Minibinder mutations against an ABM domain-containing protein

The target is an ABM domain-containing protein from Pseudomonadota.

Target sequence: MIAVSARVLLASPQDTERFCELAVGLIEPTRQEPGCTLYAMARDIADDCVVWISEEWDSNAHLDAHLRTDHIAQFLGELANVNIVSMEDKKYEVSSVGHVEMPPATNA

Starting binder sequence: MKTEAEKRRDLRDYLREKLENPEELDLKDFFNAVFHSGVIPNAAEGRMISRLSDLWLERKRRQ

This is the structural model for those sequences.
């Protein structure tokens, strides 16, 4: 299983709004792709210029196919006029998935 | 370490080379070249990016 976390830094809050307007069109097509188990974008509540992208894919092959889709190509062309300062992405090769467990109470 | 001017020249050279040879464009490589260039594309570079996106989509429709 592959997880991706990306931090998109925009040059202004206006660029963030434009990015979000364009990005909404990616959501449903991407969620319908083979091997996509999570695809979501969220605005950073502490920074008007940051958007987070969270993705989960069954394999590297599925992620590679995603990056060659028509909807990614369309999005890339539309973003040419949005001032993106940086996109910092991390890919994680994940061996297991589980719930976060509450720590036991301590009697210090 | 590359300067901003060197990074921009590298981006423009990539975009021009792919515009001359659009059948060689791989979308994953294109995505990385744009977003990991280290510079914000200017208006002229943005038009080249948009044109390459259109050419890639047109090539896909022919297949």
């Amino acid at each position: 299983m592959i997880a991706v976390s990306a931090r998109v830094l925009l040059a202004s809050p206006q660029d963030t709004e434009r990015f979000c307007e364009l990005a909404v069109g990616l959501i449903e097509p991407t969620r319908q792709e083979p091997g996509c188990t999570l695809y979501a974008m969220a605005r950073d509540i502490a920074d008007d210029c940051v958007v987070w992208i969270s993705e989960e894919w069954d394999s590297n092959a599925h992620l590679d196919a995603h990056l060659r889709t028509d909807h990614i190509a369309q999005f890339l062309g539309e973003l040419a006029n949005v001032n993106i300062v940086s996109m910092e992405d991390k890919k994680y090769e994940v061996s297991s998935v589980g719930h976060v467990e509450m720590p036991p109470a301590t009697n210090a | 370490m590359k300067t901003e001017a060197e990074k921009r020249r590298d981006l423009r050279d990539y975009l021009r080379e792919k515009l001359e040879n659009p059948e060689e464009l791989d979308l994953k490589d294109f995505f990385n070249a744009v977003f990991h260039s280290g510079v914000i594309p200017n208006a002229a570079e943005g038009r080249m990016i948009s044109r390459l996106s259109d050419l890639w989509l047109e090539r896909k429709r022919r297949q």

All structures and binding effects here are computed predictions, and none is measured.

Design 1. Relative to the starting binder, which is the first reference, mutating histidine 36 to arginine, serine 53 to methionine and tryptophan 56 to methionine gives a poorer predicted binder. In the reference, the binder's loop residue His36 hydrogen-bonds to target Asp89. On binder helix 3, Ser53 hydrogen-bonds to the backbone of target Ala73, and Trp56 lies across target Arg68, Thr69, Asp70 and Ala73. The variant cannot be placed reliably on the target, and the cost cannot be divided among the three mutations.

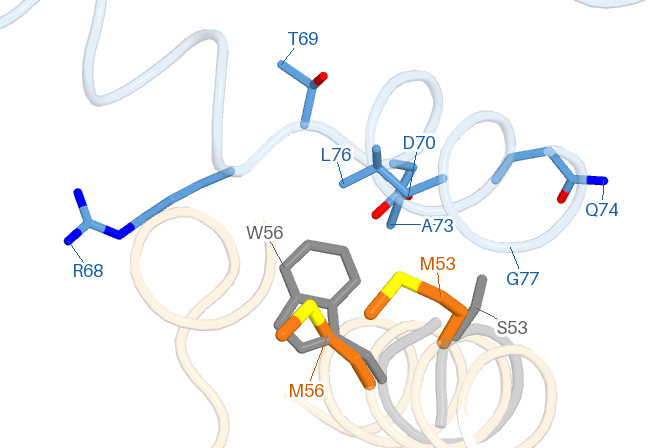
Binder tryptophan 56 and serine 53 to methionine near target Arg68, Asp70, Ala73 and Leu76, with old side chains gray, new ones orange and target residues blue. These views use one predicted model apiece and draw its polar contacts as dashes; the description keeps to bonds found in a majority of the models.

Design 2. The lysine 60 to arginine variant is built from the reference and is predicted to be the stronger binder. Lys60, on binder helix 3, only grazes target Arg68 and Asp70, whereas Arg60 forms a salt bridge with Asp70. Arginine's longer reach and broad guanidinium group probably let it meet the carboxylate more easily. This design becomes the reference.

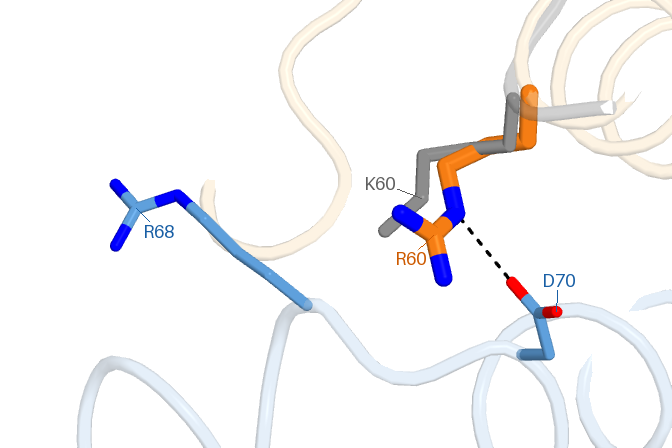
Binder lysine 60 to arginine, beside target Arg68 and Asp70.

Design 3. Phenylalanine 31 to tyrosine is evaluated for its effect on binding, and the prediction is unfavorable. Phe31, on binder helix 2, sits against target Leu67, Leu76 and Met87. No dependable binding mode emerges for the variant, but these nonpolar neighbors suggest that the added hydroxyl would lose water without finding a good hydrogen-bond partner. Phe31 stays.

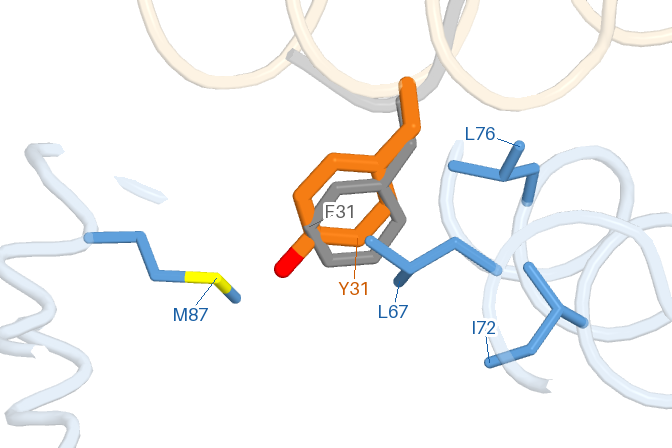
Binder phenylalanine 31 to tyrosine, among target Leu67, Ile72, Leu76 and Met87.

Design 4. With leucine 57 to histidine, predicted affinity trails far behind that of the reference. Leu57, on binder helix 3, rests on target Asp70, Ala73 and Gln74. Two of those residues are polar, but their side-chain carbons and the alanine methyl offer a surface that leucine may cover better than a rigid, polar ring. The variant's own contacts are uncertain, and it is dropped.

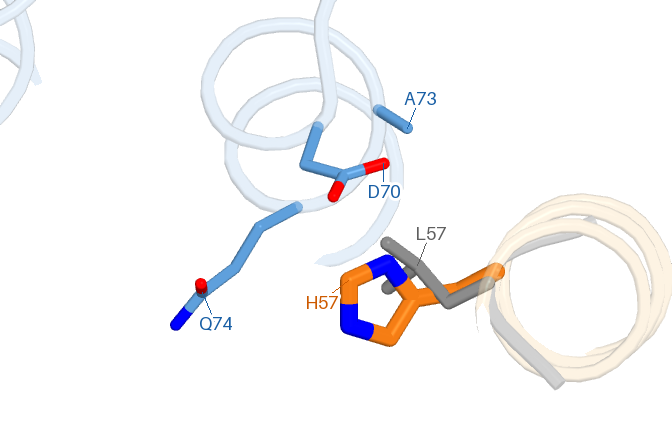
Binder leucine 57 to histidine, facing target Asp70, Ala73 and Gln74.

Design 5. Relative to the reference, leucine 27 to tyrosine makes a much poorer binder in the prediction. Leu27, on binder helix 2, nestles among target Arg68, Ile72, Ala73 and Leu76. A long aromatic side chain may be too large for this niche, though the modelled complex is too uncertain to show a clash. Leu27 is retained.

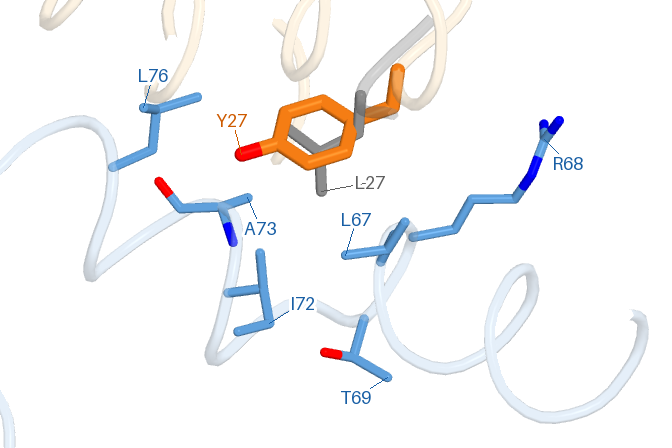
Binder leucine 27 to tyrosine, near target Arg68, Ile72, Ala73 and Leu76.

Design 6. Built from the reference, the valine 39 to proline variant is the weaker predicted binder. The binder's loop residue Val39 brushes target Ile84. Pro39 makes no lasting contact, while neighboring binder Ile40 picks up packing against Ile84. This exchange does not explain the decline, which might come from proline restricting the loop backbone. The reference is unchanged.

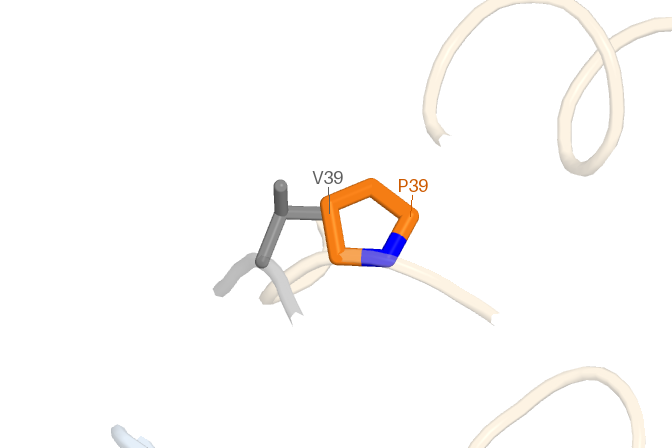
Binder valine 39 to proline, with no target residue near enough to draw.

Design 7. Isoleucine 49 to tyrosine and tryptophan 56 to methionine are evaluated together, and the predicted effect on binding is strongly unfavorable. On binder helix 3, Ile49 contacts target Ala80, and Trp56 covers target Thr69, Asp70 and Ala73. The variant has no trustworthy placement. As in design 1, losing the broad indole ring may hurt, but neither design isolates that mutation. Both original residues stay.

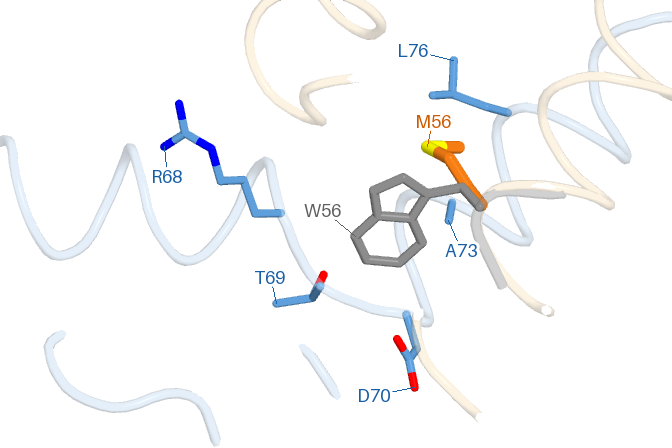
Binder tryptophan 56 to methionine, overlaid on the earlier design's pose near target Arg68, Thr69, Asp70 and Ala73.

Design 8. The predicted affinity conferred by leucine 57 to methionine trails that of the reference. Whether binder Met57 keeps leucine's contacts with target Asp70, Ala73 and Gln74 is unresolved. The penalty is milder than with histidine, suggesting that nonpolar character helps here and that leucine's compact, branched shape matters too. Leu57 stays.

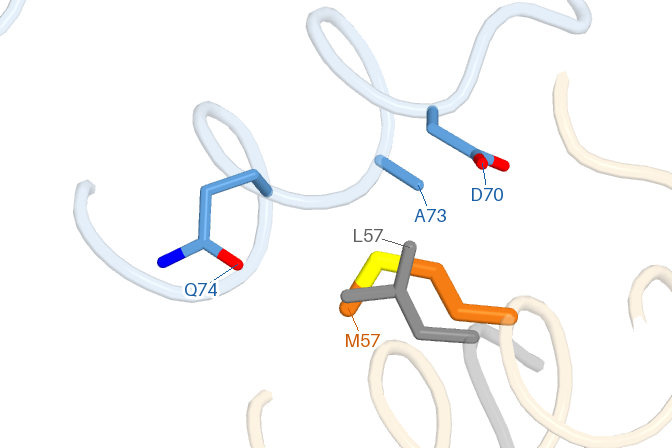
Binder leucine 57 to methionine, next to target Asp70, Ala73 and Gln74.

Design 9. Relative to the reference, serine 50 to alanine makes a better predicted binder. Ser50, on binder helix 3, hydrogen-bonds to the backbone of target Gly77, while Ala50 only skims target Gly77 and Ala80. The contacts do not account for the gain. Alanine's preference for helices may outweigh the lost bond in this particular sequence. The design becomes the reference, carrying Ala50 and Arg60.

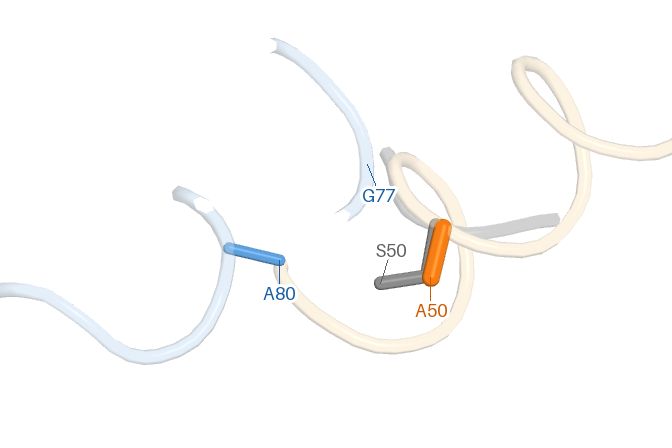
Binder serine 50 to alanine, opposite target Gly77 and Ala80.

Design 10. The aspartate 26 to glutamate variant, made from the new reference, is by far the weaker predicted binder. The binder's loop residue Asp26 forms a salt bridge with target Arg68. Glutamate keeps the charge and adds a methylene, yet the variant finds no convincing position on the target. The shorter side chain may matter for the bridge's geometry or for the start of binder helix 2. Asp26 is kept.

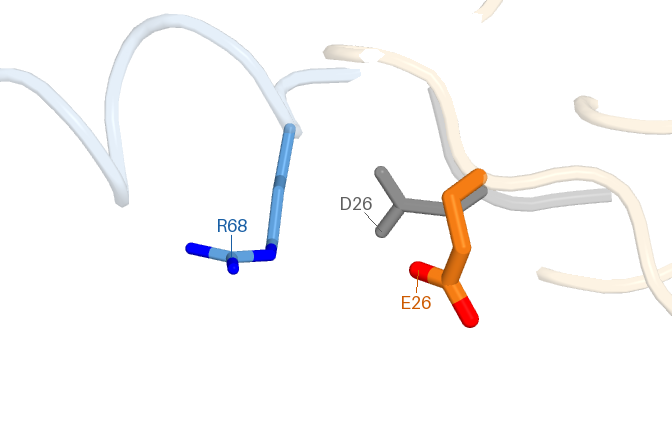
Binder aspartate 26 to glutamate, beside target Arg68.

Design 11. Glycine 46 to lysine, serine 53 to alanine and aspartate 54 to glutamate are evaluated together, and the computed effect on binding is favorable. All lie on binder helix 3. Gly46 hardly reaches target Ala80, but Lys46 packs against it and hydrogen-bonds to target Asn83 and the backbone of Ala80 and Val82. Its hydrocarbon stem and charged tip seem suited to this spot, where a target helix gives way to a loop. Binder Ala53 trades serine's bond to the target Ala73 backbone for contact with target Leu76, and position 54 has no steady contact before or after. Binder Lys28 and Phe31 also gain packing against target Asp64 and Leu67, respectively. No single mutation can be credited, and all three enter the reference.

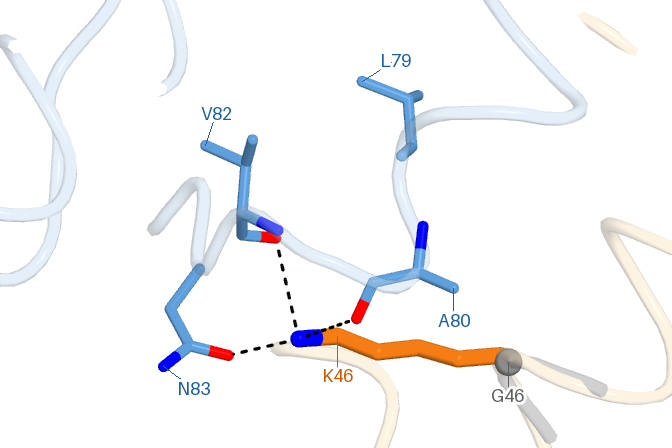
Binder glycine 46 to lysine, near target Leu79, Ala80, Val82 and Asn83.

Design 12. With alanine 53 to serine and arginine 60 to lysine, expected affinity falls below that of the reference. Binder Ser53 recovers its bond to the target Ala73 backbone in place of packing against target Leu76. Binder Lys60 loses the salt bridge to target Asp70, and binder Trp56 loses contact with the same aspartate. This agrees with the benefit of arginine in design 2, although serine may share the cost. Neither reversion is kept.

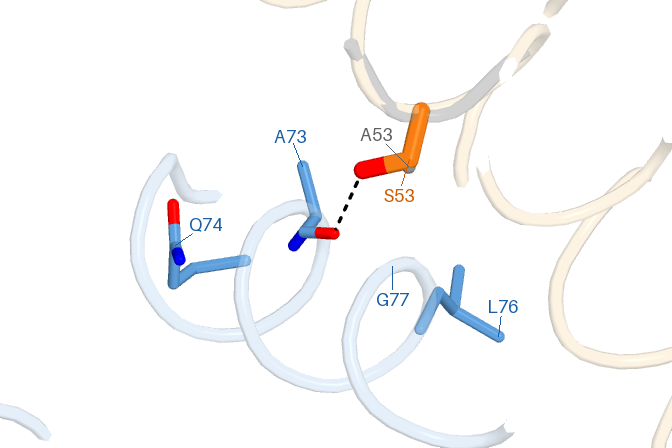
Binder alanine 53 to serine, facing target Ala73, Gln74, Leu76 and Gly77.

Design 13. Relative to the reference, phenylalanine 30 to leucine yields a better binder in the model. Both side chains reach from binder helix 2 to target Leu76, and the contact changes lie elsewhere. Binder Lys46 gains a hydrogen bond to the target Leu79 backbone, and binder Ile49 meets Leu76. Meanwhile, binder Phe31 and Ile40 lose their packing against target Met87 and Asn83, respectively, and binder Lys28 comes near the like charge of target Arg68. The smaller leucine may let the helices settle differently, but these mixed changes give no clear cause. Leu30 joins the reference.

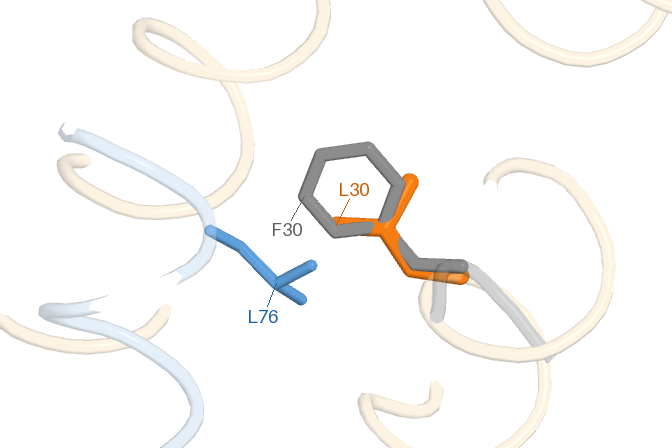
Binder phenylalanine 30 to leucine, beside target Leu76.

Design 14. A variant with phenylalanine 35 to tryptophan and leucine 57 to aspartate is built from the reference and is predicted to bind much more weakly. Phe35, on binder helix 2, fits among target Phe75, Leu76, Leu79 and Met87. The larger Trp35 keeps only Met87 from that hydrophobic cluster and reaches target Val8 instead. Binder Asp57 replaces packing against target Asp70 and Ala73 with a negative charge close to Asp70, and binder Lys46 loses its bond to target Leu79. Poorer fit and repulsion could both contribute. The design is dropped.

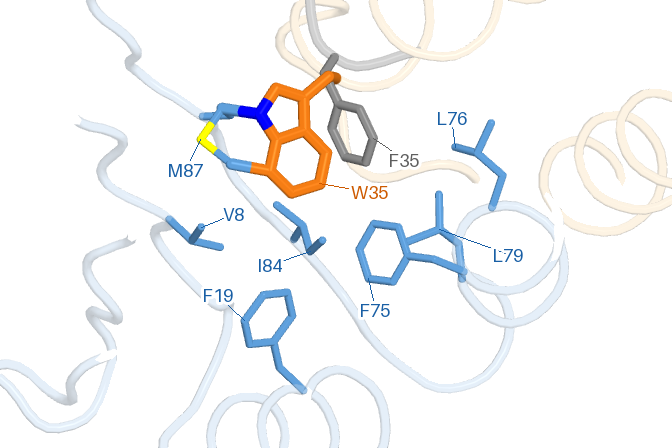
Binder phenylalanine 35 to tryptophan, among target Val8, Phe75, Leu76, Leu79 and Met87.

Design 15. Leucine 27 to tyrosine, lysine 46 to valine and leucine 57 to tyrosine are assessed as a set, and the binding prediction is strongly unfavorable. The variant's arrangement on the target is uncertain. Both binder leucines normally contact target Ala73 and its neighbors, and a valine side chain cannot reproduce lysine's hydrogen bonds to target Leu79, Val82 and Asn83. Binder Tyr27 is already very costly alone in design 5, so this says little about the other two mutations. The reference stands.

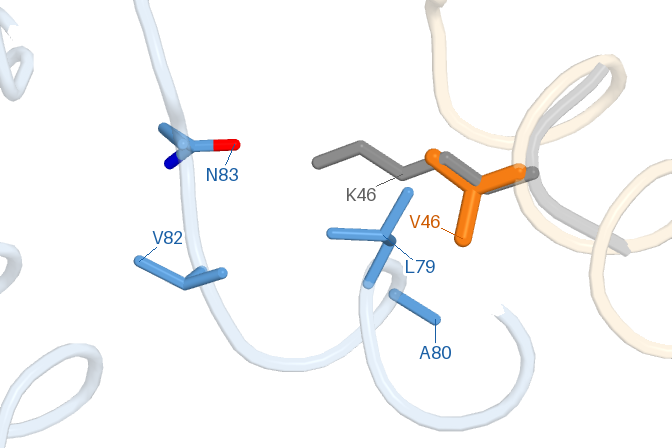
Binder lysine 46 to valine, overlaid on the earlier design's pose near target Leu79, Ala80, Val82 and Asn83.

Design 16. The predicted affinity with aspartate 13 to alanine about equals that of the reference. Neither residue, on binder helix 1, makes a persistent contact with the target, which fits the neutral result. Binder Leu27 loses contact with target Leu76 at no evident cost. The mutation is not carried forward.

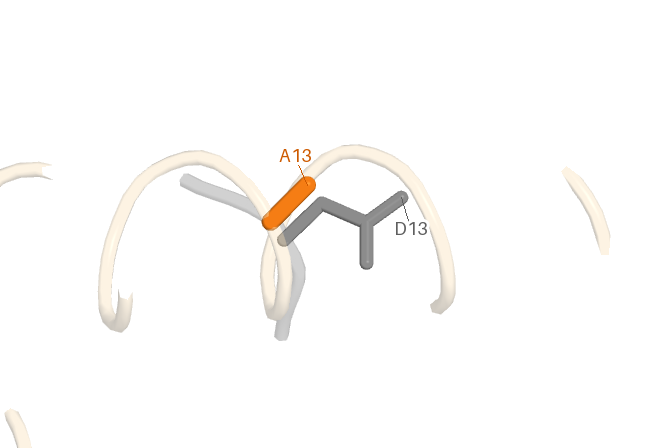
Binder aspartate 13 to alanine, with no target residue close enough to show.

Design 17. Relative to the reference, leucine 30 to isoleucine with alanine 53 to isoleucine makes a far poorer predicted binder. Binder Ile30 loses leucine's contact with target Leu76, while binder Ile53 packs against that residue, which Ala53 only grazes. Binder Lys28 loses its packing against target Asp64 and Leu67 and moves away from target Arg68. New contacts from binder Phe31, Ile40 and Arg60 to target Met87, Asn83 and the Arg68 backbone, respectively, do not compensate. Altered branching at position 30 or extra bulk at 53 may shift the helices. Neither mutation is kept.

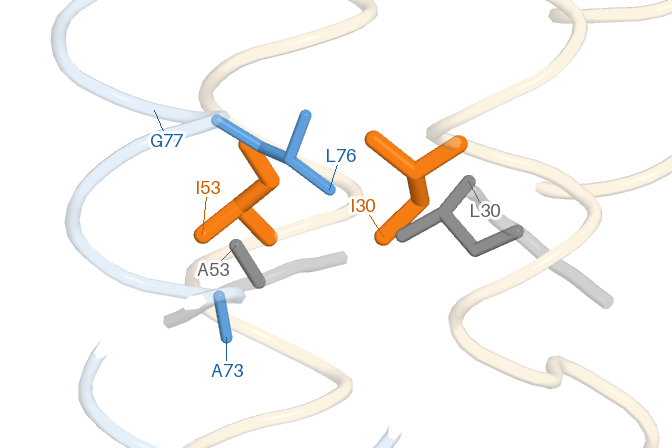
Binder alanine 53 and leucine 30 to isoleucine, near target Ala73, Leu76 and Gly77.

Design 18. The variant with valine 34 to alanine and alanine 50 to serine, built from the reference, is the stronger predicted binder. On binder helix 2, Val34 lightly touches target Leu79, and Ala34 is similarly marginal against target Leu76 and Leu79. Binder Ser50 keeps alanine's packing against target Gly77 and adds hydrogen bonds to the backbone of Leu76, Gly77 and Leu79. Binder Ile49 shifts from target Leu76 to Leu79, and binder Ala53 gains target Ala73. Binder Leu27 loses target Leu76, and binder Lys46 loses its bond to Leu79. Serine is the less favored residue in design 9, so its value may depend on its surroundings, or Ala34 may supply the gain. Both mutations enter the reference.

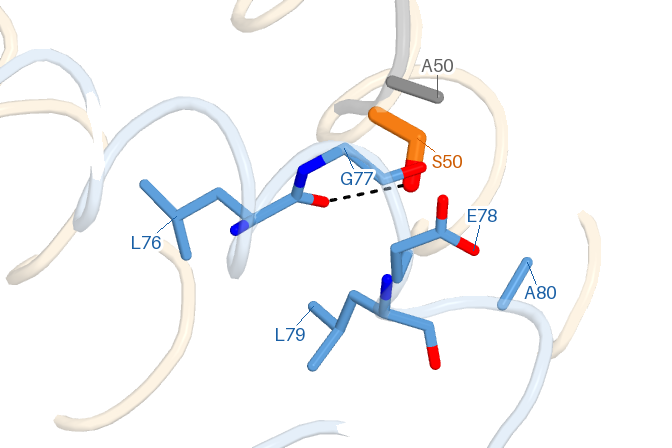
Binder alanine 50 to serine, alongside target Leu76, Gly77, Glu78, Leu79 and Ala80.

Design 19. Isoleucine 49 to methionine is evaluated for its effect on binding, and the prediction is strongly unfavorable. Ile49, on binder helix 3, rests against target Leu79, but Met49 holds no stable contact. Binder Lys46 also loses its packing against Leu79, and binder Ser50 loses its bonds to the target backbone at Leu76 and Leu79. The stiffer, branched isoleucine may brace this whole patch in a way flexible methionine does not. Ile49 stays.

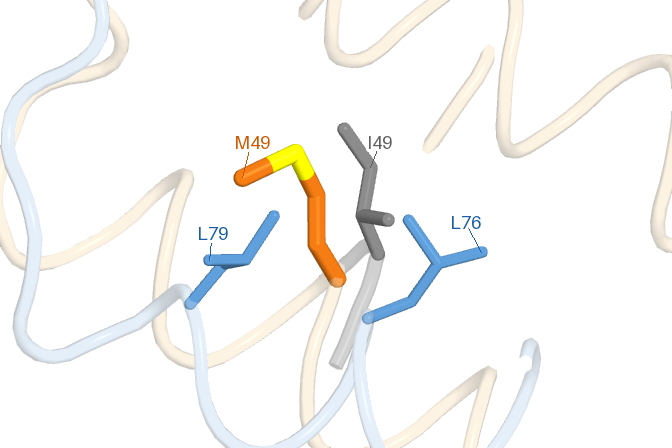
Binder isoleucine 49 to methionine, near target Leu76 and Leu79.

Design 18 is the best overall, with a confidently modelled interface and far better predicted binding than the starting binder. It carries Leu30, Ala34, Lys46, Ala53, Glu54 and Arg60, with position 50 back at its original serine.

Final binder sequence: MKTEAEKRRDLRDYLREKLENPEELDLKDLFNAAFHSGVIPNAAEKRMISRLAELWLERRRRQ

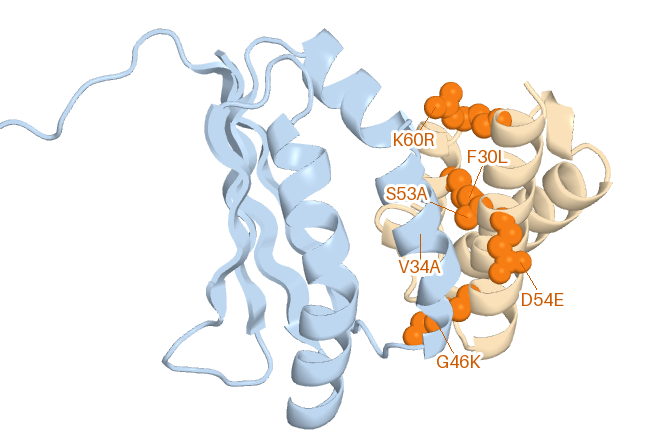
The whole final complex, with the target pale blue, the binder pale orange and side chains that differ from the start as orange spheres.

Against this target, the predictions favor a closely fitted hydrophobic center supplied by binder helices 2 and 3. Binder Leu27, Leu30, Phe31 and Phe35 cover the target surface formed by Leu67, Ile72, Leu76, Leu79 and Met87. Binder Ile49 meets target Leu79, and binder Leu57 lies over target Ala73. Single mutations support leucine at 27, 30 and 57, phenylalanine at 31 and isoleucine at 49. Support for binder Phe35, the broad Trp56 and small residues at 34 and 53 comes only from combined mutations.

Around that center, the predictions favor polar side chains of suitable length, most clearly binder Asp26 for target Arg68 and binder Arg60 for target Asp70. The final model also pairs binder Lys28 with target Asp64 and binder His36 with target Asp89, while binder Lys46 and Ser50 hydrogen-bond to the target backbone between Leu76 and Val82. Their individual benefits are not established, and the preference at position 50 may depend on context.

The predictions disfavor tyrosine at binder positions 27 and 31, glutamate at 26, proline at 39, methionine at 49, and histidine or methionine at 57. More tentatively, they argue against extra bulk at binder positions 35 and 53 and against a negative charge beside target Asp70. Preserving charge or hydrophobicity is often not enough here, because side-chain length and shape also appear to matter.